# Fitting a minibinder to a bacterial DUF1905 protein

How does a small protein cover a surface that is both greasy and charged? This site, on a bacterial DUF1905 domain-containing protein, mixes aromatic and aliphatic side chains with lysines, arginines and exposed backbone. A binder must shield the nonpolar patches from water without stranding the polar groups beside them.

Target sequence: MKKYKVTGKIKRFPGKGGWFYVELNKKMSEVLRPLVKNRWPALLAASFTLNQTSWKSSIMPIKEGPLFIALPAKIRKCEQLEEGQKVNIEFLLSDNRIF

Starting binder, 90 residues: GFYQWVFLDESEENPRIFMVKIEQKLKNGKEVPAIVLIIGDEDDSKKLATGTMSYDAKKKTWTLTLDSGEKLVFDEDNIVFVLNKNAIEQ

Backbone model:
């Protein structure tokens, strides 16, 4: 079971109400991209930990860009996360094929 | 094969991600059967739905009509990911 670590700034998709997210770096994105390629849904289920809070969610692709981790509203409230903030996230991929 | 779009619905009240699978190419103005995974901003709530998707070539918009009756319109700014780029027929 492999643990992954991501450090990045919190970004927000443009538009009203847009989602908050953190990108995986280029190297990690290329390592994981084959796991989502040609799949439906193109998601990697994972368990994430930020500080003292853990949650289950998915890693998703951006067009031709890096993979990303969406930050749900509950987690953002609990950890008081804001756009531009630098965070460290650890995650473990789930061993399932159905989301 | 199949084709996949991932759209962001940017509603401030209930933002959602729509992952749409179709098995037929889109033709301008024609509805194509679709399977949809809907993901809520609230804690990974995932719901499977069915419906149709159509493409308007003049507006460059996609309309997703769910069997529930809900209709959503997306443009290129809503697209996060597209699998199999040749999903639209001329």
């Amino acid at each position: 079971m492999k643990k992954y670590k991501v450090t990045g700034k919190i970004k927000r998709f443009p538009g009203k109400g847009g989602w908050f997210y953190v990108e995986l770096n280029k190297k990690m994105s290329e390592v994981l991209r084959p796991l989502v390629k040609n799949r439906w849904p193109a998601l990697l289920a994972a368990s994430f930990t930020l500080n003292q809070t853990s949650w289950k969610s998915s890693i998703m692709p951006i067009k031709e860009g890096p993979l990303f981790i969406a930050l749900p509203a509950k987690i953002r409230k609990c950890e008081q996360l804001e756009e531009g903030q630098k965070v460290n996230i650890e995650f473990l991929l789930s061993d399932n094929r159905i989301f | 094969g199949f084709y996949q779009w991932v759209f962001l619905d940017e509603s401030e009240e209930n933002p959602r991600i729509f992952m749409v699978k179709i098995e037929q190419k889109l033709k301008n103005g024609k509805e194509v059967p679709a399977i949809v995974l809907i993901i809520g901003d609230e804690d990974d709530s995932k719901k499977l739905a069915t419906g149709t998707m159509s493409y308007d070539a003049k507006k460059k918009t996609w309309t997703l009509t769910l069997d529930s009756g809900e209709k959503l319109v997306f443009d290129e700014d809503n697209i996060v990911f597209v699998l199999n780029k040749n999903a639209i027929e001329q």

Every structure and effect on binding here comes from computational prediction, with no laboratory test behind it.

At the outset, the binder's strands lie against the target's W19, W40, P41 and M60. An acidic binder loop faces the target's helical stretch from A73 to K77, and binder V80 pairs backbones with target K63. Each trial edits the parent, meaning the best design up to that point.

## 1. D41->Y and L48->I

Is this variant predicted to bind better, worse or the same? Far worse, and it is dropped. In the parent, the binder's loop residue D41 forms a salt bridge with target R76 and a hydrogen bond to the backbone of target A73, while binder L48 rests on target W40. The variant cannot be placed reliably, so its contacts are unknown. Replacing a carboxylate with a bulky neutral ring is a plausible cause, though the edits are not separated.

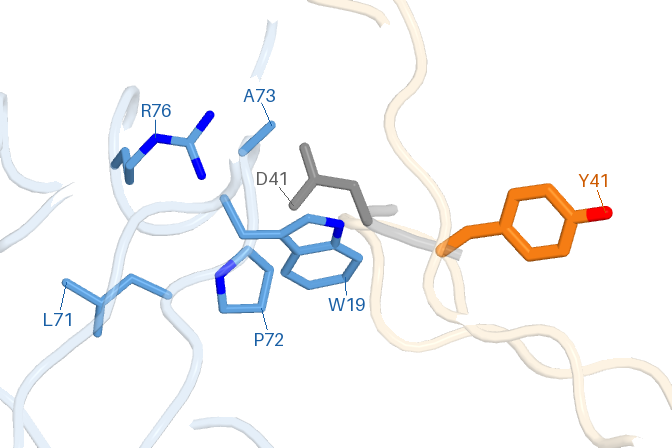
D41->Y laid onto the parent's pose near target A73 and R76, with the old side chain gray, the new one orange and target residues blue. Throughout, dashed lines are the polar contacts of just the one model drawn; the text follows the consensus of the predictions, so the two can differ.

## 2. S11->N and D41->E

Does predicted binding drop? No, it climbs, and both edits are carried forward. Binder E41 keeps the salt bridge to target R76, lies against target W19 and A73, and pairs backbones with A73. Binder E42 and D44 gain hydrogen bonds to target K74 and S57, respectively. Glutamate's extra carbon may let the loop settle while its charge stays in reach. Binder N11, also in a loop, only grazes target G17.

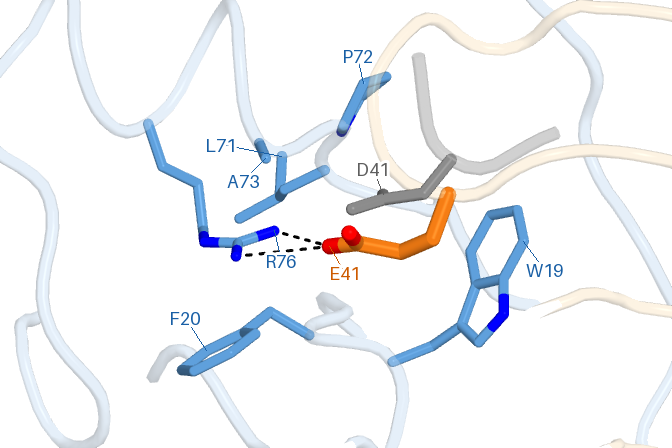
D41->E with target W19, A73 and R76.

## 3. I35->V and E41->G

Do these edits raise, lower or preserve predicted binding? They lower it, so the parent stays. The binder's strand position 35 still touches target W40, but G41 holds no lasting contact. The bridge to target R76 disappears, along with the neighboring hydrogen bonds to target K74 and S57. Glycine, uncharged and flexible, probably loosens the loop.

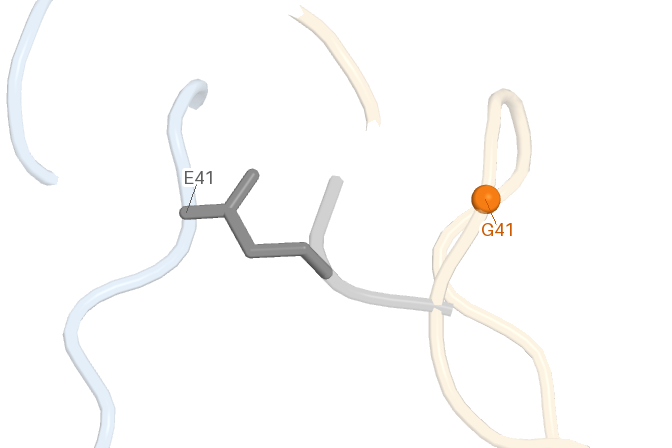
E41->G, with the old binder laid onto the new pose and no target residue close enough to draw.

## 4. I35->T and D44->G

Is it true that this variant would outperform the parent? True, by prediction, and it becomes the new parent. Binder T35 still meets target W40. In the binder's fourth strand, G44 gives up aspartate's hydrogen bond to target S57 and just brushes target P72. Elsewhere, binder Q4 gains contact with target A42, and binder K85 a salt bridge with target E64. The local contacts do not explain the gain, and neither edit can claim it alone.

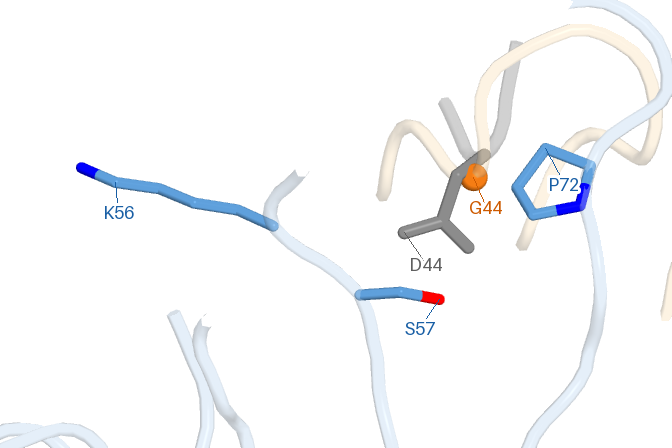
D44->G with target K56, S57 and P72.

## 5. V20->L and E41->S

Better, worse or a tie in the prediction? Worse, and the parent stands. The binder's strand position 20 hardly reaches target W40 with either side chain. Binder S41 still touches target W19 but loses the salt bridge to target R76 and the backbone pairing with target A73. Every neutral replacement at 41 has now accompanied a decline, suggesting that the charge matters.

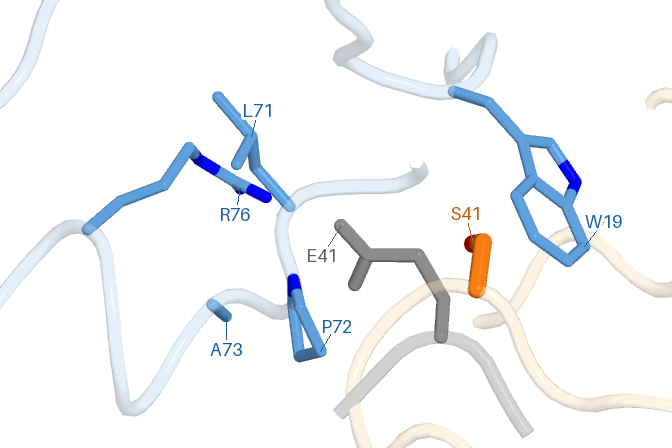
E41->S with target W19, A73 and R76.

## 6. F2->Y and V36->I

Does modelled binding fall? No, it holds about steady, and the parent is kept. Near the binder's N terminus, Y2 lies against target R39 and W40 as phenylalanine does, and adds hydrogen bonds to the target backbone from N38 to W40. These may merely repay the cost of taking polar groups out of water. Binder position 36 remains marginal to the interface.

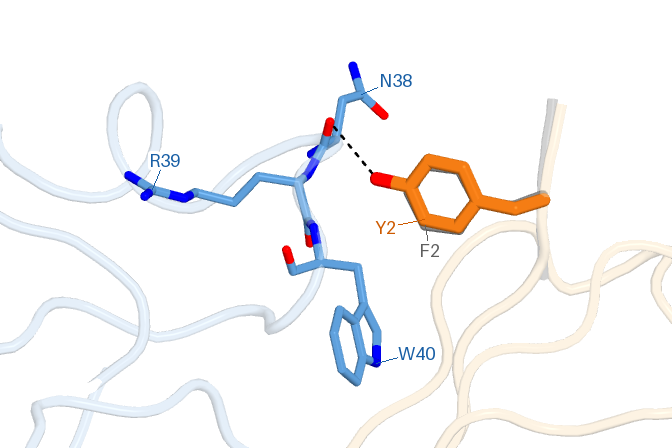
F2->Y with target N38, R39 and W40.

## 7. I39->L and E42->R

Is expected binding raised, lowered or preserved? Lowered, so neither edit is kept. The binder's strand residue L39 touches target M60 as well as W19, and binder R42 retains the backbone hydrogen bonds to target A73 and K74. However, the edit puts a positive charge near target K74 and K77, so repulsion is a reasonable suspect. Binder K85 also loses its bridge to target E64.

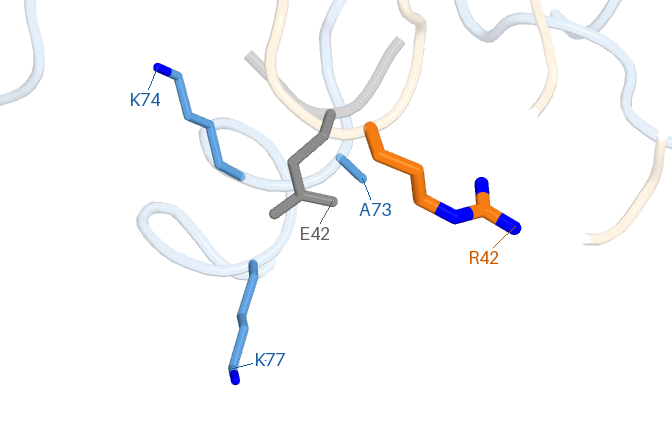
E42->R with target A73, K74 and K77.

## 8. D43->E and V80->S

Would this variant beat the parent? No, it is predicted to underperform and is set aside. The binder's loop residue E43 reaches target K56 and hydrogen bonds to its backbone. In the binder's seventh strand, S80 stays paired with target K63, but trades valine's nonpolar contact with target I62 for a hydrogen bond to the backbone of target P61. A hydroxyl may be poor cover for this greasy spot.

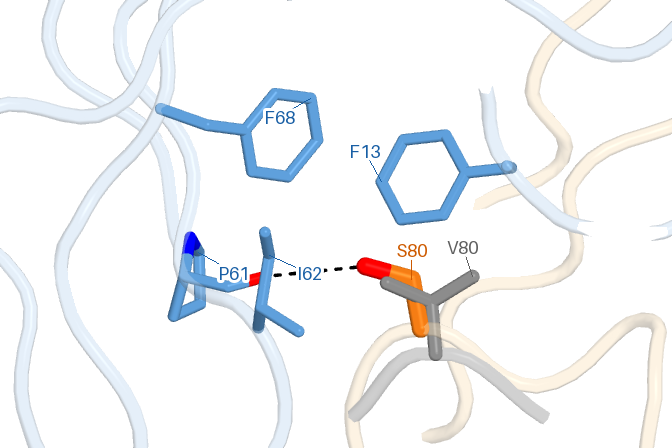
V80->S with target F13, P61, I62 and F68.

## 9. F2->D and E10->W

Does the prediction come out better, worse or tied? Worse, leaving the parent in place. Binder D2 loses phenylalanine's hold on target R39 and W40. The binder's loop residue W10 meets target F13, P14 and G18, where glutamate touches target K16. The new ring apparently fails to make up for the lost one, although either edit could be harmful.

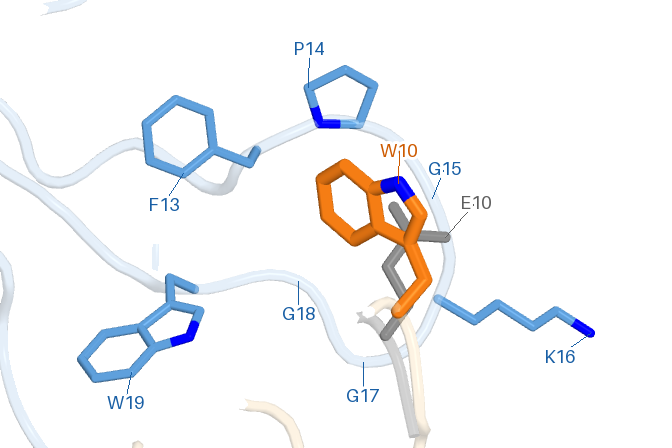
E10->W beside the target loop from F13 to W19.

## 10. F2->Y and L37->F

Does computed binding drop? Yes, steeply, and the variant is discarded. In the binder's third strand, F37 keeps leucine's contacts with target W40 and P41 and adds target L43 and F99. Yet binder Y2 loses target R39, and binder E41 loses its backbone pairing with target A73. Since F2->Y is part of a tie in trial 6, the likelier culprit is the ring at 37, perhaps too bulky for the surfaces to seat properly.

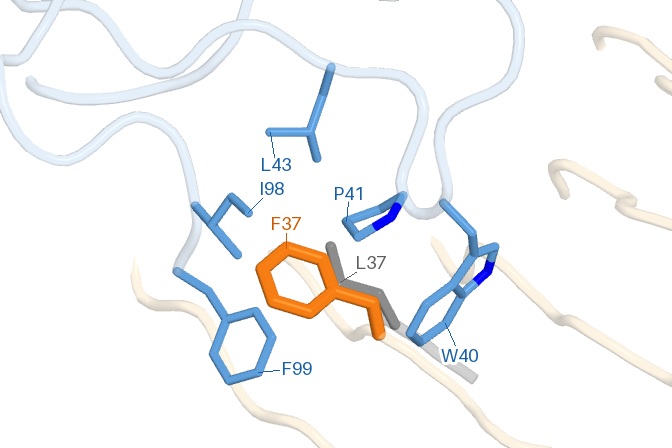
L37->F with target W40, P41, L43 and F99.

## 11. E42->I

Does this edit raise, lower or preserve modelled binding? It lowers it, so E42 stays. The binder's backbone hydrogen bonds to target A73 and K74 survive, which points to the side chain. Both isoleucine here and arginine in trial 7 remove a negative charge near target K74 and K77. Losing that attraction would account for both results.

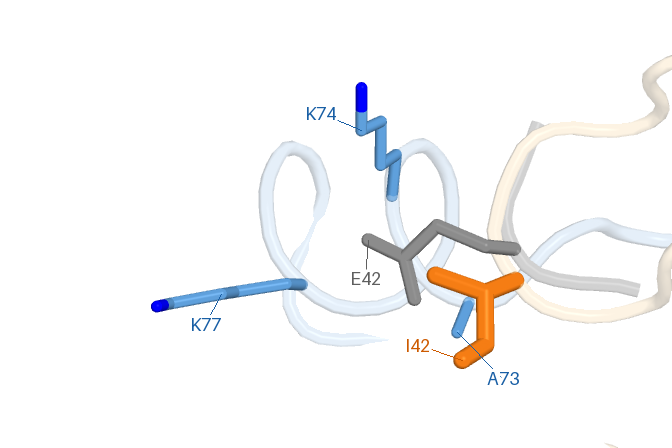
E42->I with target A73, K74 and K77.

## 12. D43->E and F81->Y

Is it true that this pair would outdo the parent? False, the two are predicted to roughly tie, and the parent remains. The binder's strand residue Y81 keeps the ring contacts with target A42 and P61 and adds target K63. Binder E43 again reaches target K56. Its apparent harmlessness here makes V80->S the more likely cause of the decline in trial 8.

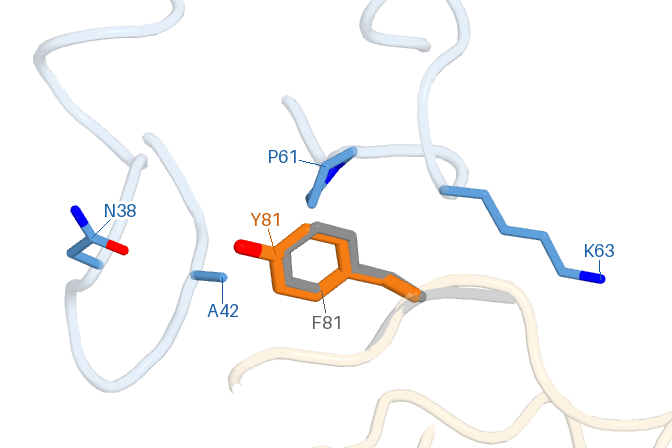
F81->Y with target A42, P61 and K63.

## 13. L8->F and K21->S

Better, worse or level, as computed? Worse, and neither edit goes forward. Both binder strand positions keep their partners: target F13 and W19 for position 8, target W40 for position 21. Elsewhere, the binder loses contacts with target R39, A42 and E64. Serine offers a tryptophan less surface than lysine does, and phenylalanine may crowd its spot, but the contacts cannot settle which matters.

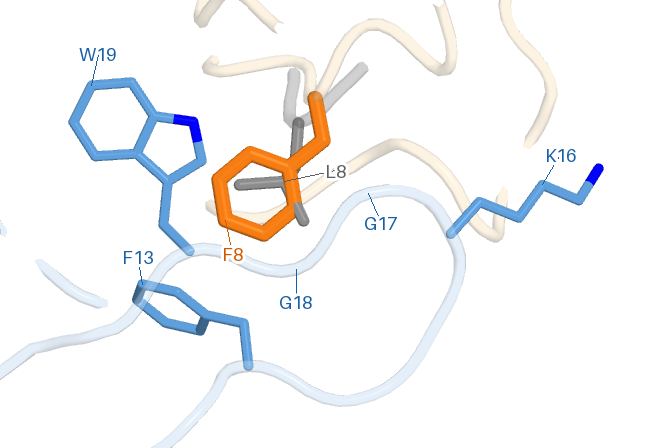
L8->F with target F13 and W19.

## 14. V6->M

Does predicted binding fall? No, it rises, and M6 joins the parent. Valine in the binder's first strand makes no consistent contact, whereas methionine reaches target M60, P61 and F68. Nearby packing shifts, with binder I39 replacing binder I17 against target M60. This lone edit earns the credit, probably because a long, flexible side chain fills nonpolar space that valine leaves open.

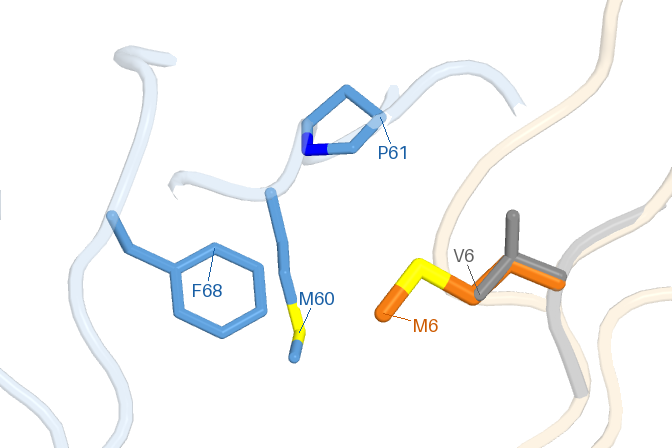
V6->M with target M60, P61 and F68.

## 15. F2->Y and L37->Q

Do these edits lift, reduce or preserve expected binding? They reduce it, and the parent is unchanged. Binder Q37 still touches target W40 and P41 but loses target F99, as does binder K46. Binder Y2 contacts target W40 but not R39. A polar amide probably suits these nonpolar rings less well than leucine, though the tyrosine may contribute.

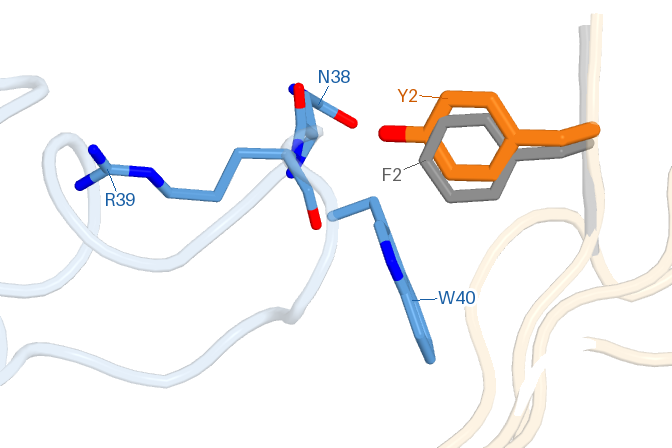
F2->Y with target N38, R39 and W40.

## 16. E12->R and K21->Y

Would this variant outperform the parent? No, it falls short in the prediction and is not kept. The binder's loop residue E12 lies against target K16. Its arginine replacement hydrogen bonds to the backbone of target G15 but sits near the target's own R12, a like charge. Binder Y21 still touches target W40, while binder F2 loses both target R39 and W40. Repulsion, displacement by the tyrosine, or both could be responsible.

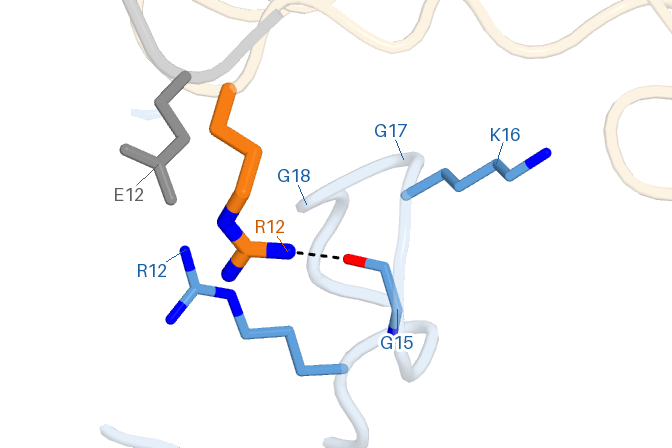
E12->R with target R12, G15 and K16.

## 17. L48->I

Is the predicted result better, worse or a tie? About a tie, so leucine stays. In this parent, the binder's strand position 48 touches target F99, and either isomer makes that contact. This tolerance suggests that D41->Y drives the large decline in trial 1, although the parent there is different.

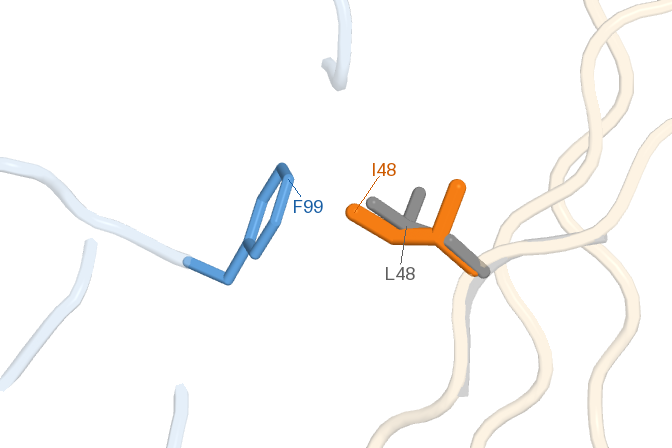
L48->I with target F99.

## 18. L37->I

Does modelled binding drop? No, it stays about level, and the parent is retained. Binder I37 meets target W40, P41 and F99, just as leucine does. Set beside the phenylalanine and glutamine variants, this suggests that the position needs a medium-sized aliphatic side chain, with branching less important.

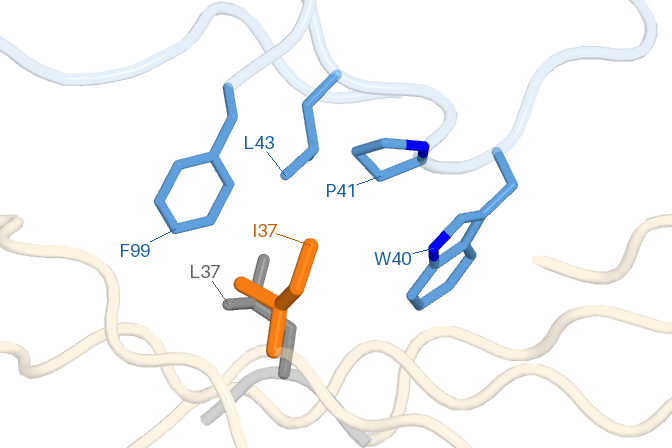
L37->I with target W40, P41, L43 and F99.

## What does this target want from a binder?

The best design is the one from trial 14, carrying V6->M, S11->N, I35->T, D41->E and D44->G. It is predicted to bind far better than the starting binder, with a confidently modelled interface.

Final sequence: GFYQWMFLDENEENPRIFMVKIEQKLKNGKEVPATVLIIGEEDGSKKLATGTMSYDAKKKTWTLTLDSGEKLVFDEDNIVFVLNKNAIEQ

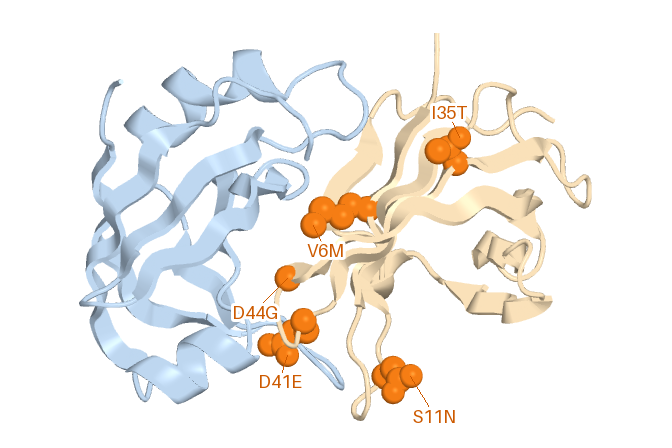
The final complex, with the target pale blue, the binder pale orange and side chains that differ from the start as orange spheres.

The predictions favor nonpolar cover sized to the space: methionine at binder position 6 for target M60, P61 and F68, leucine or isoleucine at 37 and 48 near target F99, and an aromatic ring at 2 for target R39 and W40. Binder V80 combines nonpolar contact with target F13 and I62 with backbone pairing to target K63. Binder L8 and K21, against target W19 and W40 respectively, appear best left alone.

They also favor acids facing the target's basic helix. In the final model, binder E41 bridges to target R76 and binder E42 to target K77, while their backbones hydrogen bond to the helix.

The predictions argue against removing those charges, adding arginine near the target's positive residues, putting an aromatic or polar group at binder 37, or placing small polar residues at binder 2 or 80. Much of this is inferred from paired edits, and the clearest evidence is for M6 and E42. Extra contacts alone do not reliably improve predicted binding.